Editing a nanobody against the pyocin activator protein PrtN

The surface covered by the binder comprised the N-terminal helix of PrtN, a pyocin activator protein from Rhodobacterales, together with neighbouring loops and strands. All structures, and the direction of every change in binding, were computed and were not checked by measurement.

The target sequence was: MDTTELLLKHYGFRPYIPLAEAGSLWGHTEKTMKDKIDSGEIRLPYFTSDGKQKSVKLVRVANIATILDQRSAEADREFAKLWS

The starting nanobody was: QVQLVESGGGSVQAGGSLRLSCAASGYISGIDFMGWFRQAPGKEREGVAALRTGRGSPYYADSVKGRFTVSLDNAKNTVYLQMNSLKPEDTALYYCAALELRSPPGNPPLNWDYWGQGTQVTVSA

The predicted pose of the binder on its target:
Amino acid sequence: MDTTELLLKHYGFRPYIPLAEAGSLWGHTEKTMKDKIDSGEIRLPYFTSDGKQKSVKLVRVANIATILDQRSAEADREFAKLWS
Amino acid sequence: QVQLVESGGGSVQAGGSLRLSCAASGYISGIDFMGWFRQAPGKEREGVAALRTGRGSPYYADSVKGRFTVSLDNAKNTVYLQMNSLKPEDTALYYCAALELRSPPGNPPLNWDYWGQGTQVTVSA
Repeated sequence: MDTTELLLKHYGFRPYIPLAEAGSLWGHTEKTMKDKIDSGEIRLPYFTSDGKQKSVKLVRVANIATILDQRSAEADREFAKLWS
Repeated sequence: QVQLVESGGGSVQAGGSLRLSCAASGYISGIDFMGWFRQAPGKEREGVAALRTGRGSPYYADSVKGRFTVSLDNAKNTVYLQMNSLKPEDTALYYCAALELRSPPGNPPLNWDYWGQGTQVTVSA
């Protein structure tokens, strides 16, 4: 089972979730998530269903999965350096 | 464009079995997931079971794990839901759905991309 499959199960089969909900994976509020995404620190695109800034901000679960896989691969490389 | 048509719903007594079918047609080559959702009266629609079309790696809601099996027949482009040990709480309108992971978010793209009309499952005590 790949990361996208695991996250879809975790989020109740929802392919899109509120940014506020996604932020719990970083321990961040929605505002903190938005600020870090806008600054380029977190590479997780968000959007609104109607394109308006006041509407609920959403993220694609598959994009969260991509970030987690990238971070895991980075951690594996750093771990290997310490134990080589 | 994808069309989904469910069949196989009906009434059974608790402990019984039913098999739902969902035939997919149209531009199905872009579909990454197929699965089943259900909605009981007065409740929100919930995911039941799904699988990735390329690998057949199924996953289930906790409430149905061990009782329901989702499978895919690629030759017929048909996903099945085998429902065993049915309980009255499984009574719901069951929907087939399909998801394209690379589909751009349209206005409004809040859920799975394609849905069937639903098939009723009723389980009596």

Residues were numbered sequentially along each chain, without an antibody numbering scheme. Each step applied one or more edits to the parent, the best design up to that point.

The first step introduced S103D, P108Y and P109M into CDR3, the third binding loop. The starting design could not be placed reliably on the target, so the old residues had no assignable contacts. Following these edits, the target was predicted to be bound worse than by the parent. The variant's placement was also uncertain, leaving the loss unexplained.

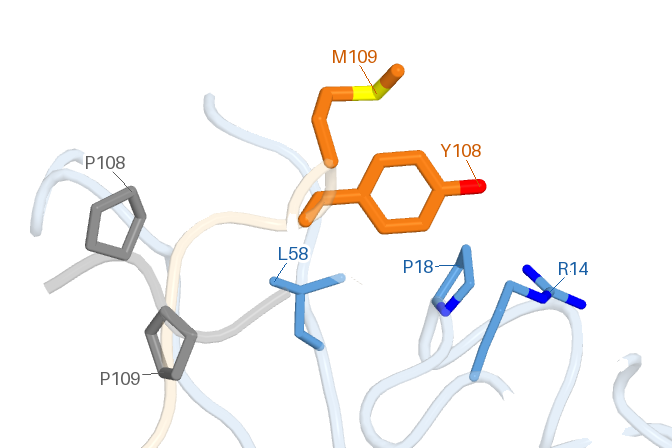
P108Y and P109M are shown with target R14, P18 and L58, with old side chains gray, new ones orange and target residues blue. In every panel, a dashed line is a polar contact in that particular model; a bond that most other predictions lack is treated as absent in the text.

The second step combined F33L in CDR1 with S103D and P105V in CDR3, again at positions without known partners. Against the parent, the combination likely lost on predicted binding. No dependable pose emerged, and although S103D had now appeared in both rejected variants, it was never tested alone.

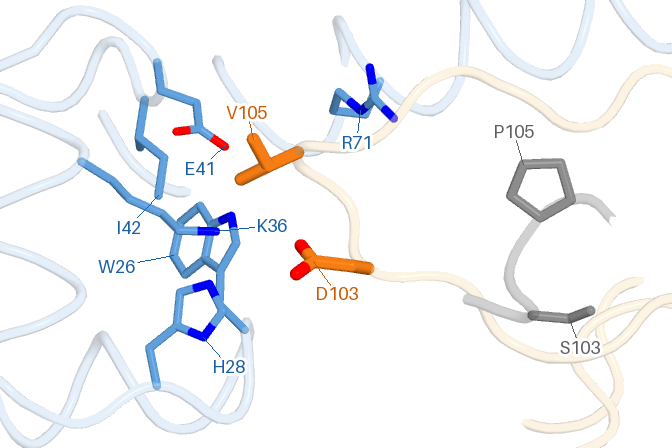
P105V and S103D are shown with target W26, H28, K36, E41, I42 and R71.

The third step made S57F in CDR2 and P105I and W112D in CDR3, where the original contacts were likewise undefined. With these installed, the nanobody was expected to be an inferior binder. It still lacked a settled position, and the effects of the edits could not be separated.

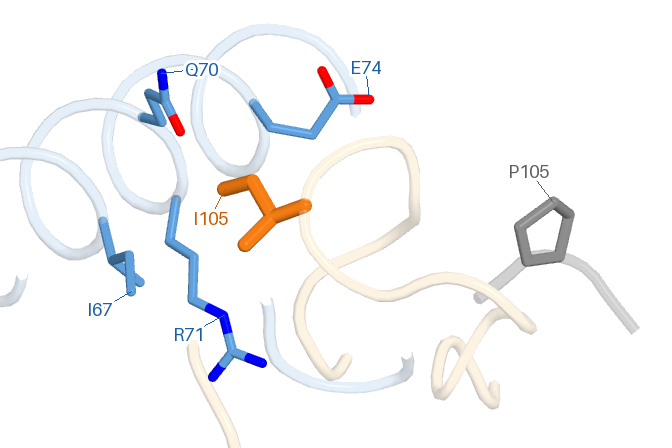
P105I is shown with target I67, Q70, R71 and E74.

In the fourth step, R52Y replaced a CDR2 arginine whose partners were unresolved. The variant's computed affinity came out behind the parent's. The tyrosine could not be located on the target with confidence, but as a lone edit it suggested that the arginine's charge or reach was useful.

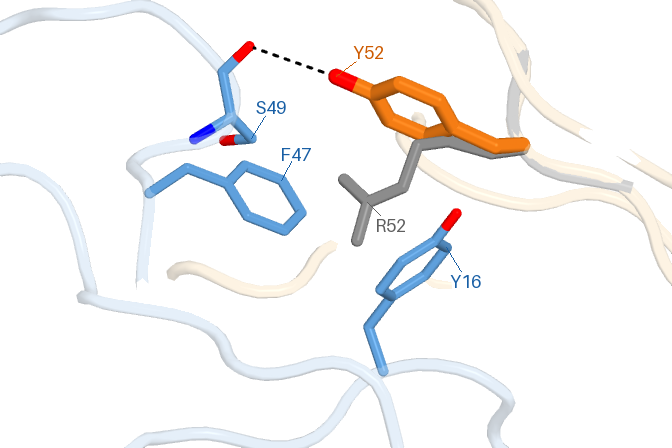
R52Y is shown with target Y16, F47 and S49.

The fifth step paired F33D with L101F, changing two hydrophobic residues with no established contacts. The target was predicted to be bound less well than by the parent. No trustworthy structure was available to explain this, and the starting design remained the parent.

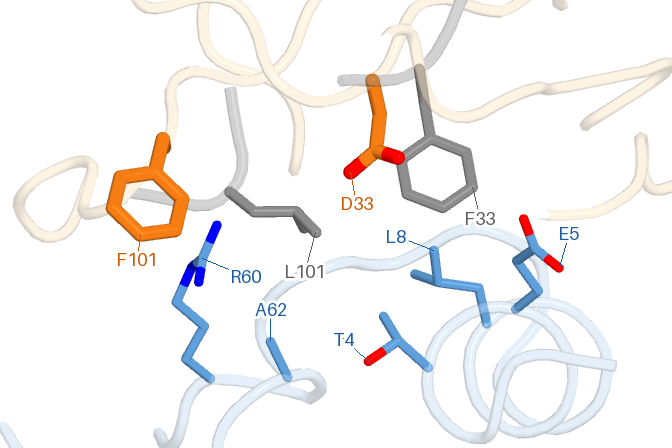
L101F and F33D are shown with target T4, E5, L8, R60 and A62.

The sixth step, G106R, replaced a CDR3 glycine in the still unplaced parent. The edit likely won on predicted binding and was carried forward. The complex could now be modelled with some confidence, yet R106 made no persistent contact with the target. Any benefit was probably indirect, perhaps because replacing glycine restricted the loop's conformations.

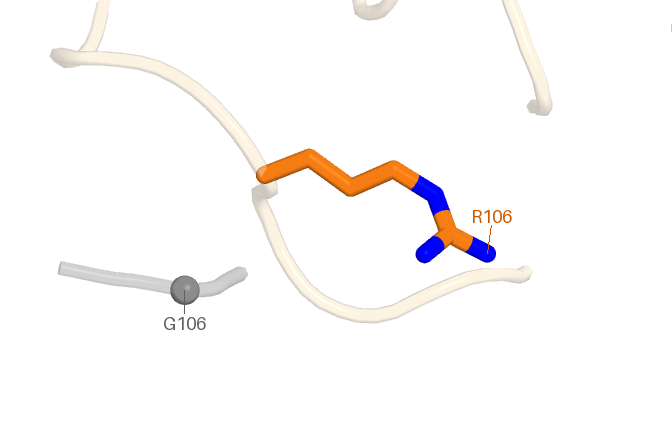
G106R is shown with no target residue near enough to draw.

The seventh step was R52H, at an arginine now seen to form a salt bridge with target D2. With histidine installed, the nanobody was expected to be a far inferior binder. It no longer had a reliable pose. Histidine is shorter and mostly uncharged, and neither it nor the earlier tyrosine would readily reproduce the salt bridge, which plausibly accounted for both losses.

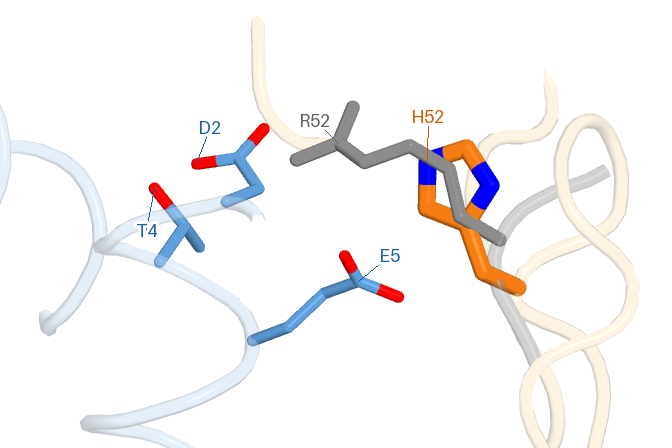
R52H is shown with target D2, T4 and E5.

The eighth step combined A50F and R102S. In CDR2, A50 had rested against target F13, whereas R102 had no lasting partner. The computed affinity came out ahead, and both edits were kept. F50 lay against target E5, L8, K9 and F13, while S102 remained unengaged. Binder Y59 exchanged its contact with target F13 for a hydrogen bond to E5, binder R55 lost a salt bridge to target D2, and binder K65 was no longer near the like charge of target K9. Fuller coverage of the helix by the new ring was the likeliest explanation, although A50F was not isolated.

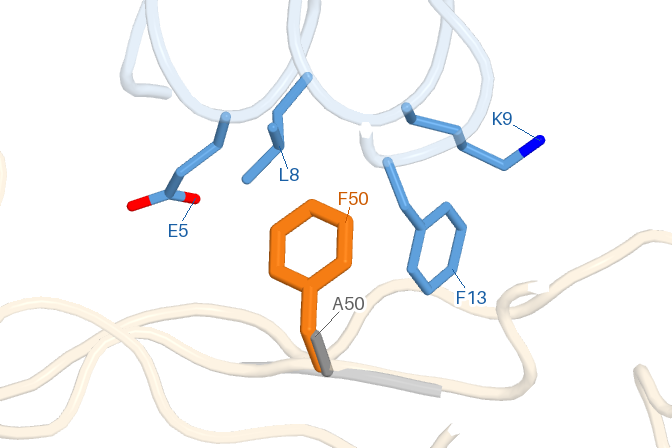
A50F is shown with target E5, L8, K9 and F13.

The ninth step, Y59E, removed a CDR2 tyrosine that touched target M1, E5 and K9 and hydrogen-bonded to E5. Following this edit, the target was predicted to be bound better, and the variant became the parent. E59 retained the contacts with M1 and K9 but not E5, and binder P109 reached target S49. A carboxylate may have suited the nearby lysine's positive charge, though no salt bridge between them appeared in this model.

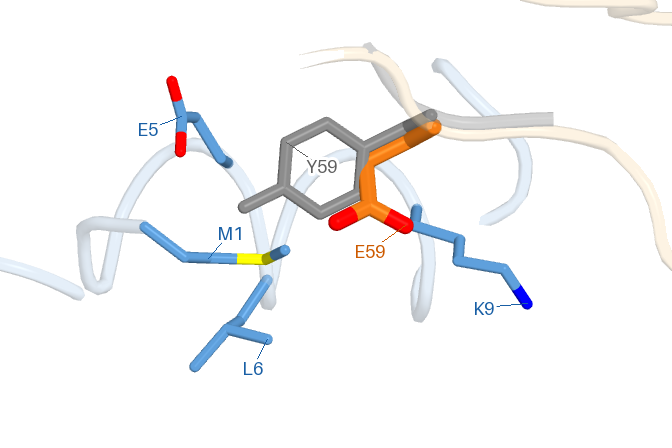
Y59E is shown with target M1, E5, L6 and K9.

The tenth step introduced F33D, F50N and L101D. Binder F33 had covered target T4, E5 and L8, and binder F50 target E5, L8, K9 and F13. Binder L101 had touched target T4 and made a backbone hydrogen bond to target R60. Against the parent, the set likely lost heavily on predicted binding. No credible pose remained, probably because polar groups were poor partners for L8 and F13 and the added acids lay near the target's own E5. The share of each edit was unknown.

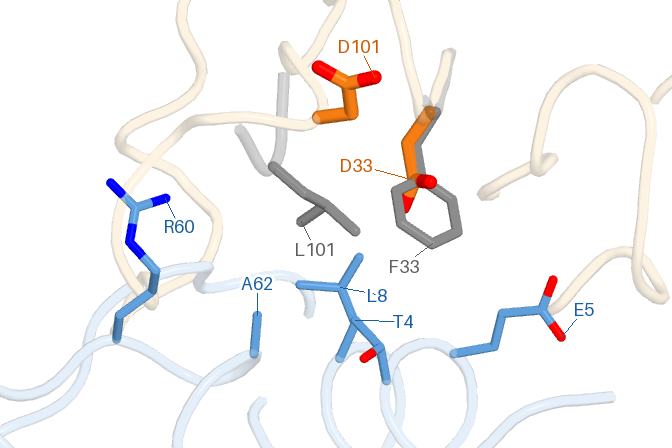
L101D and F33D are overlaid on the parent's pose with target T4, E5, L8, R60 and A62.

The eleventh step, P109G, removed a CDR3 proline lying against target Y16, F47, S49 and L58. With glycine installed, the nanobody was expected to be a roughly equivalent binder, and the parent was retained. G109 held no stable contact, implying that the proline's packing contributed little net benefit in this parent.

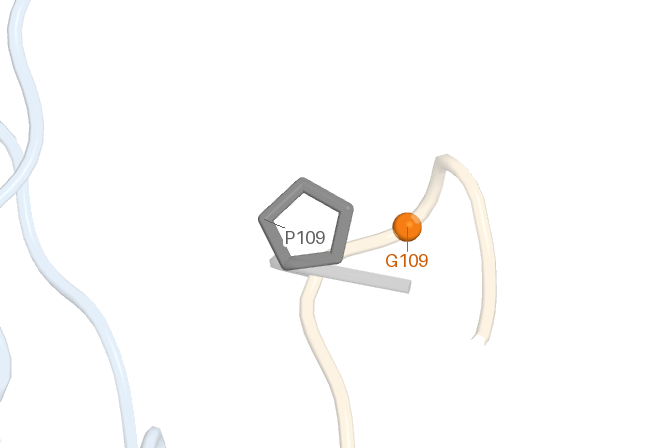
P109G is shown with no target residue within drawing distance.

The twelfth step was W112L. This CDR3 tryptophan had sat against target L8 and P15 and hydrogen-bonded to the backbone of target F13. The variant's computed affinity came out far behind. Its placement became uncertain. Leucine is hydrophobic but has neither the broad indole ring nor its NH donor, so shape and hydrogen bonding probably mattered here, in keeping with the earlier loss involving W112D.

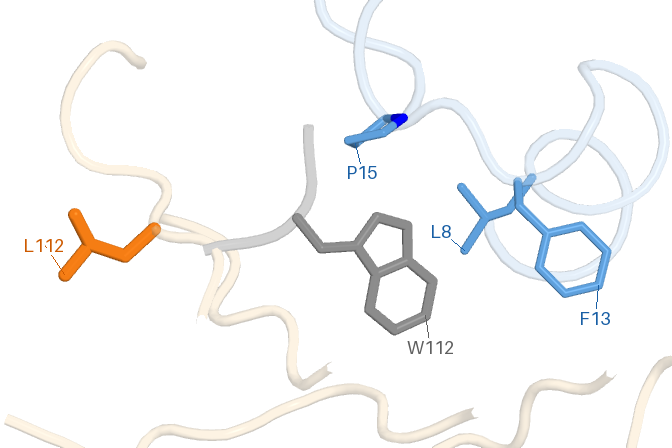
W112L is overlaid on the parent's pose with target L8, F13 and P15.

The thirteenth step tested F33L alone, at the ring covering target T4, E5 and L8. The target was predicted to be bound about as well as by the parent, which stayed in place. L33 only grazed E5 and L8, while target K9 gained a salt bridge with binder E59 and a like-charged neighbour in binder K65. A smaller hydrophobe thus seemed adequate, whereas aspartate here had appeared only in losing combinations.

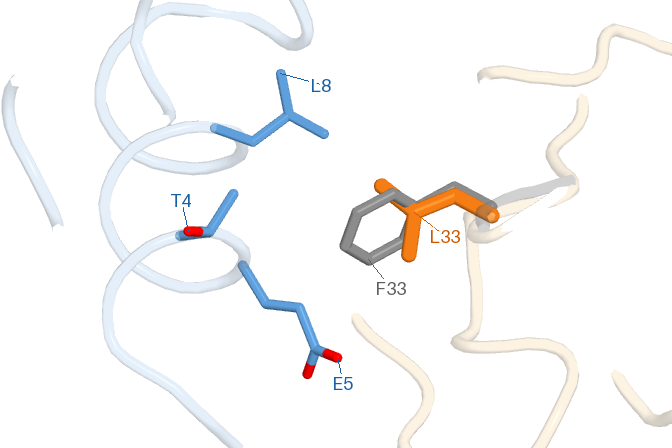
F33L is shown with target T4, E5 and L8.

The fourteenth step combined R55S, N111F and D113N. Binder R55 and D113 had no consistent partners, and N111 only brushed target P15. The combination likely won on predicted binding, and all three edits were carried forward. F111 settled against target P15, Y16 and L58, S55 lightly touched target E5, and N113 stayed unengaged. Binder R52 gained packing with target E5, while binder L101 lost target T4 and binder P109 lost target S49 and L58. Burial of nonpolar surface by F111 was a plausible cause, but its companions could also have contributed.

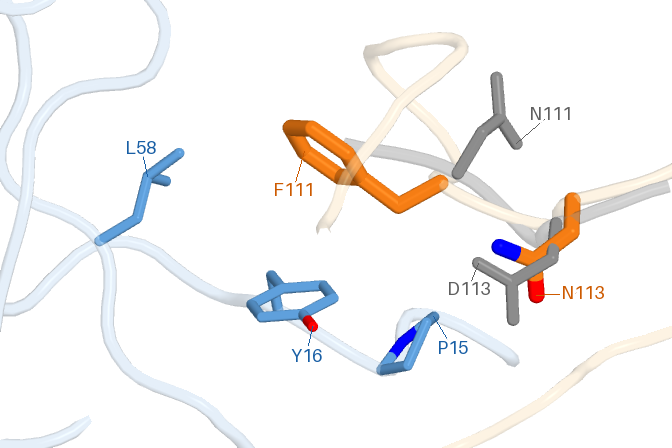
N111F and D113N are shown with target P15, Y16 and L58.

The fifteenth step, S103N, changed a CDR3 serine in marginal contact with target Y16 and R60. With asparagine installed, the nanobody was expected to be an inferior binder. N103 found no steady partner, and binder L99 lost its contact with target L8, although binder L101 regained target T4. The larger side chain may have shifted the loop unfavourably, which would also fit the early losses involving S103D.

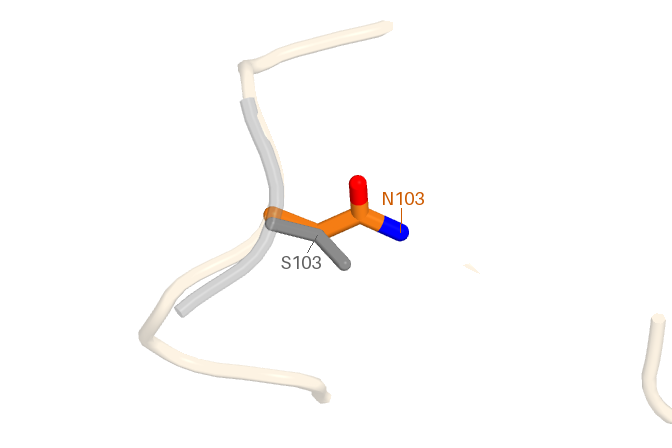
S103N is shown with no target residue close enough to include.

The sixteenth step was P109A, at a proline that by now only skimmed target R14. The computed affinity came out behind the parent's. A109 made no lasting contact, and binder F111 lost its packing with target P15, Y16 and L58. New contacts appeared in a backbone hydrogen bond between binder S103 and target Y16 and in packing of binder P108 against target S49. Since glycine had been tolerated before F111 was introduced, the proline may have become useful for positioning that ring.

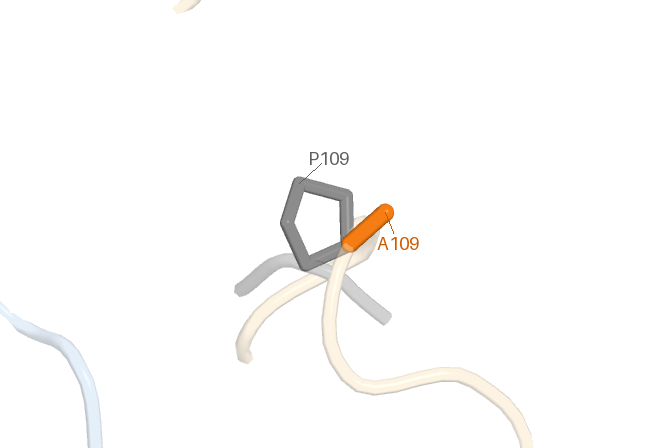
P109A is shown with no target residue near enough to draw.

The seventeenth step, L101T, changed a leucine whose remaining contact was its backbone hydrogen bond to target R60. Following the edit, the target was predicted to be bound worse than by the parent. T101 kept that bond and binder S103 gained a backbone hydrogen bond to target Y16, but binder L99 again lost target L8. The leucine therefore seemed to help shape the loop, a role that a smaller, β-branched residue might fill poorly.

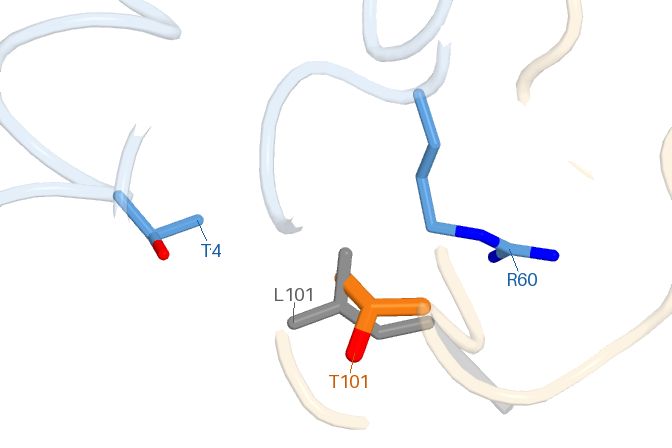
L101T is shown with target T4 and R60.

The best design was that of the fourteenth step, carrying A50F, R55S, Y59E, R102S, G106R, N111F and D113N. It was predicted to bind far better than the start, and its interface was modelled with moderate confidence.

Its sequence was: QVQLVESGGGSVQAGGSLRLSCAASGYISGIDFMGWFRQAPGKEREGVAFLRTGSGSPEYADSVKGRFTVSLDNAKNTVYLQMNSLKPEDTALYYCAALELSSPPRNPPLFWNYWGQGTQVTVSA

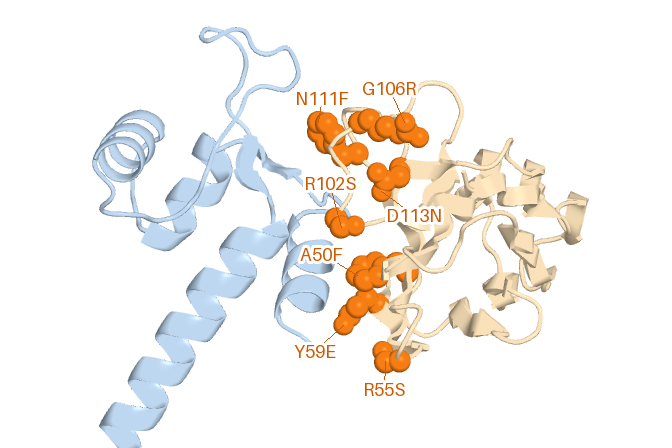
The final complex is shown with the target pale blue, the binder pale orange and side chains that differ from the start as orange spheres.

Overall, the predictions favoured a hydrophobic centre with a complementary polar rim. Binder F33 and F50 covered the target helix around L8, with leucine tolerated at position 33, and framework F37 met target F13. In CDR3, L99 bridged target L8 and P15, P105 lay against target Y16 and F47, F111 covered target P15, Y16 and L58, and W112 combined packing with a hydrogen bond to the target F13 backbone. At the rim, the models favoured arginine at binder position 52, facing target D2 and E5, and acidic residues at 59 and 62 near target K9, while binder S57 hydrogen-bonded to target E5. Binder L101, S103 and P109 appeared worth keeping for loop shape, as did R106. The predictions disfavoured replacing binder R52 or W112, making positions 33, 50 and 101 polar together, and loop edits that drew L99 or F111 away from the target.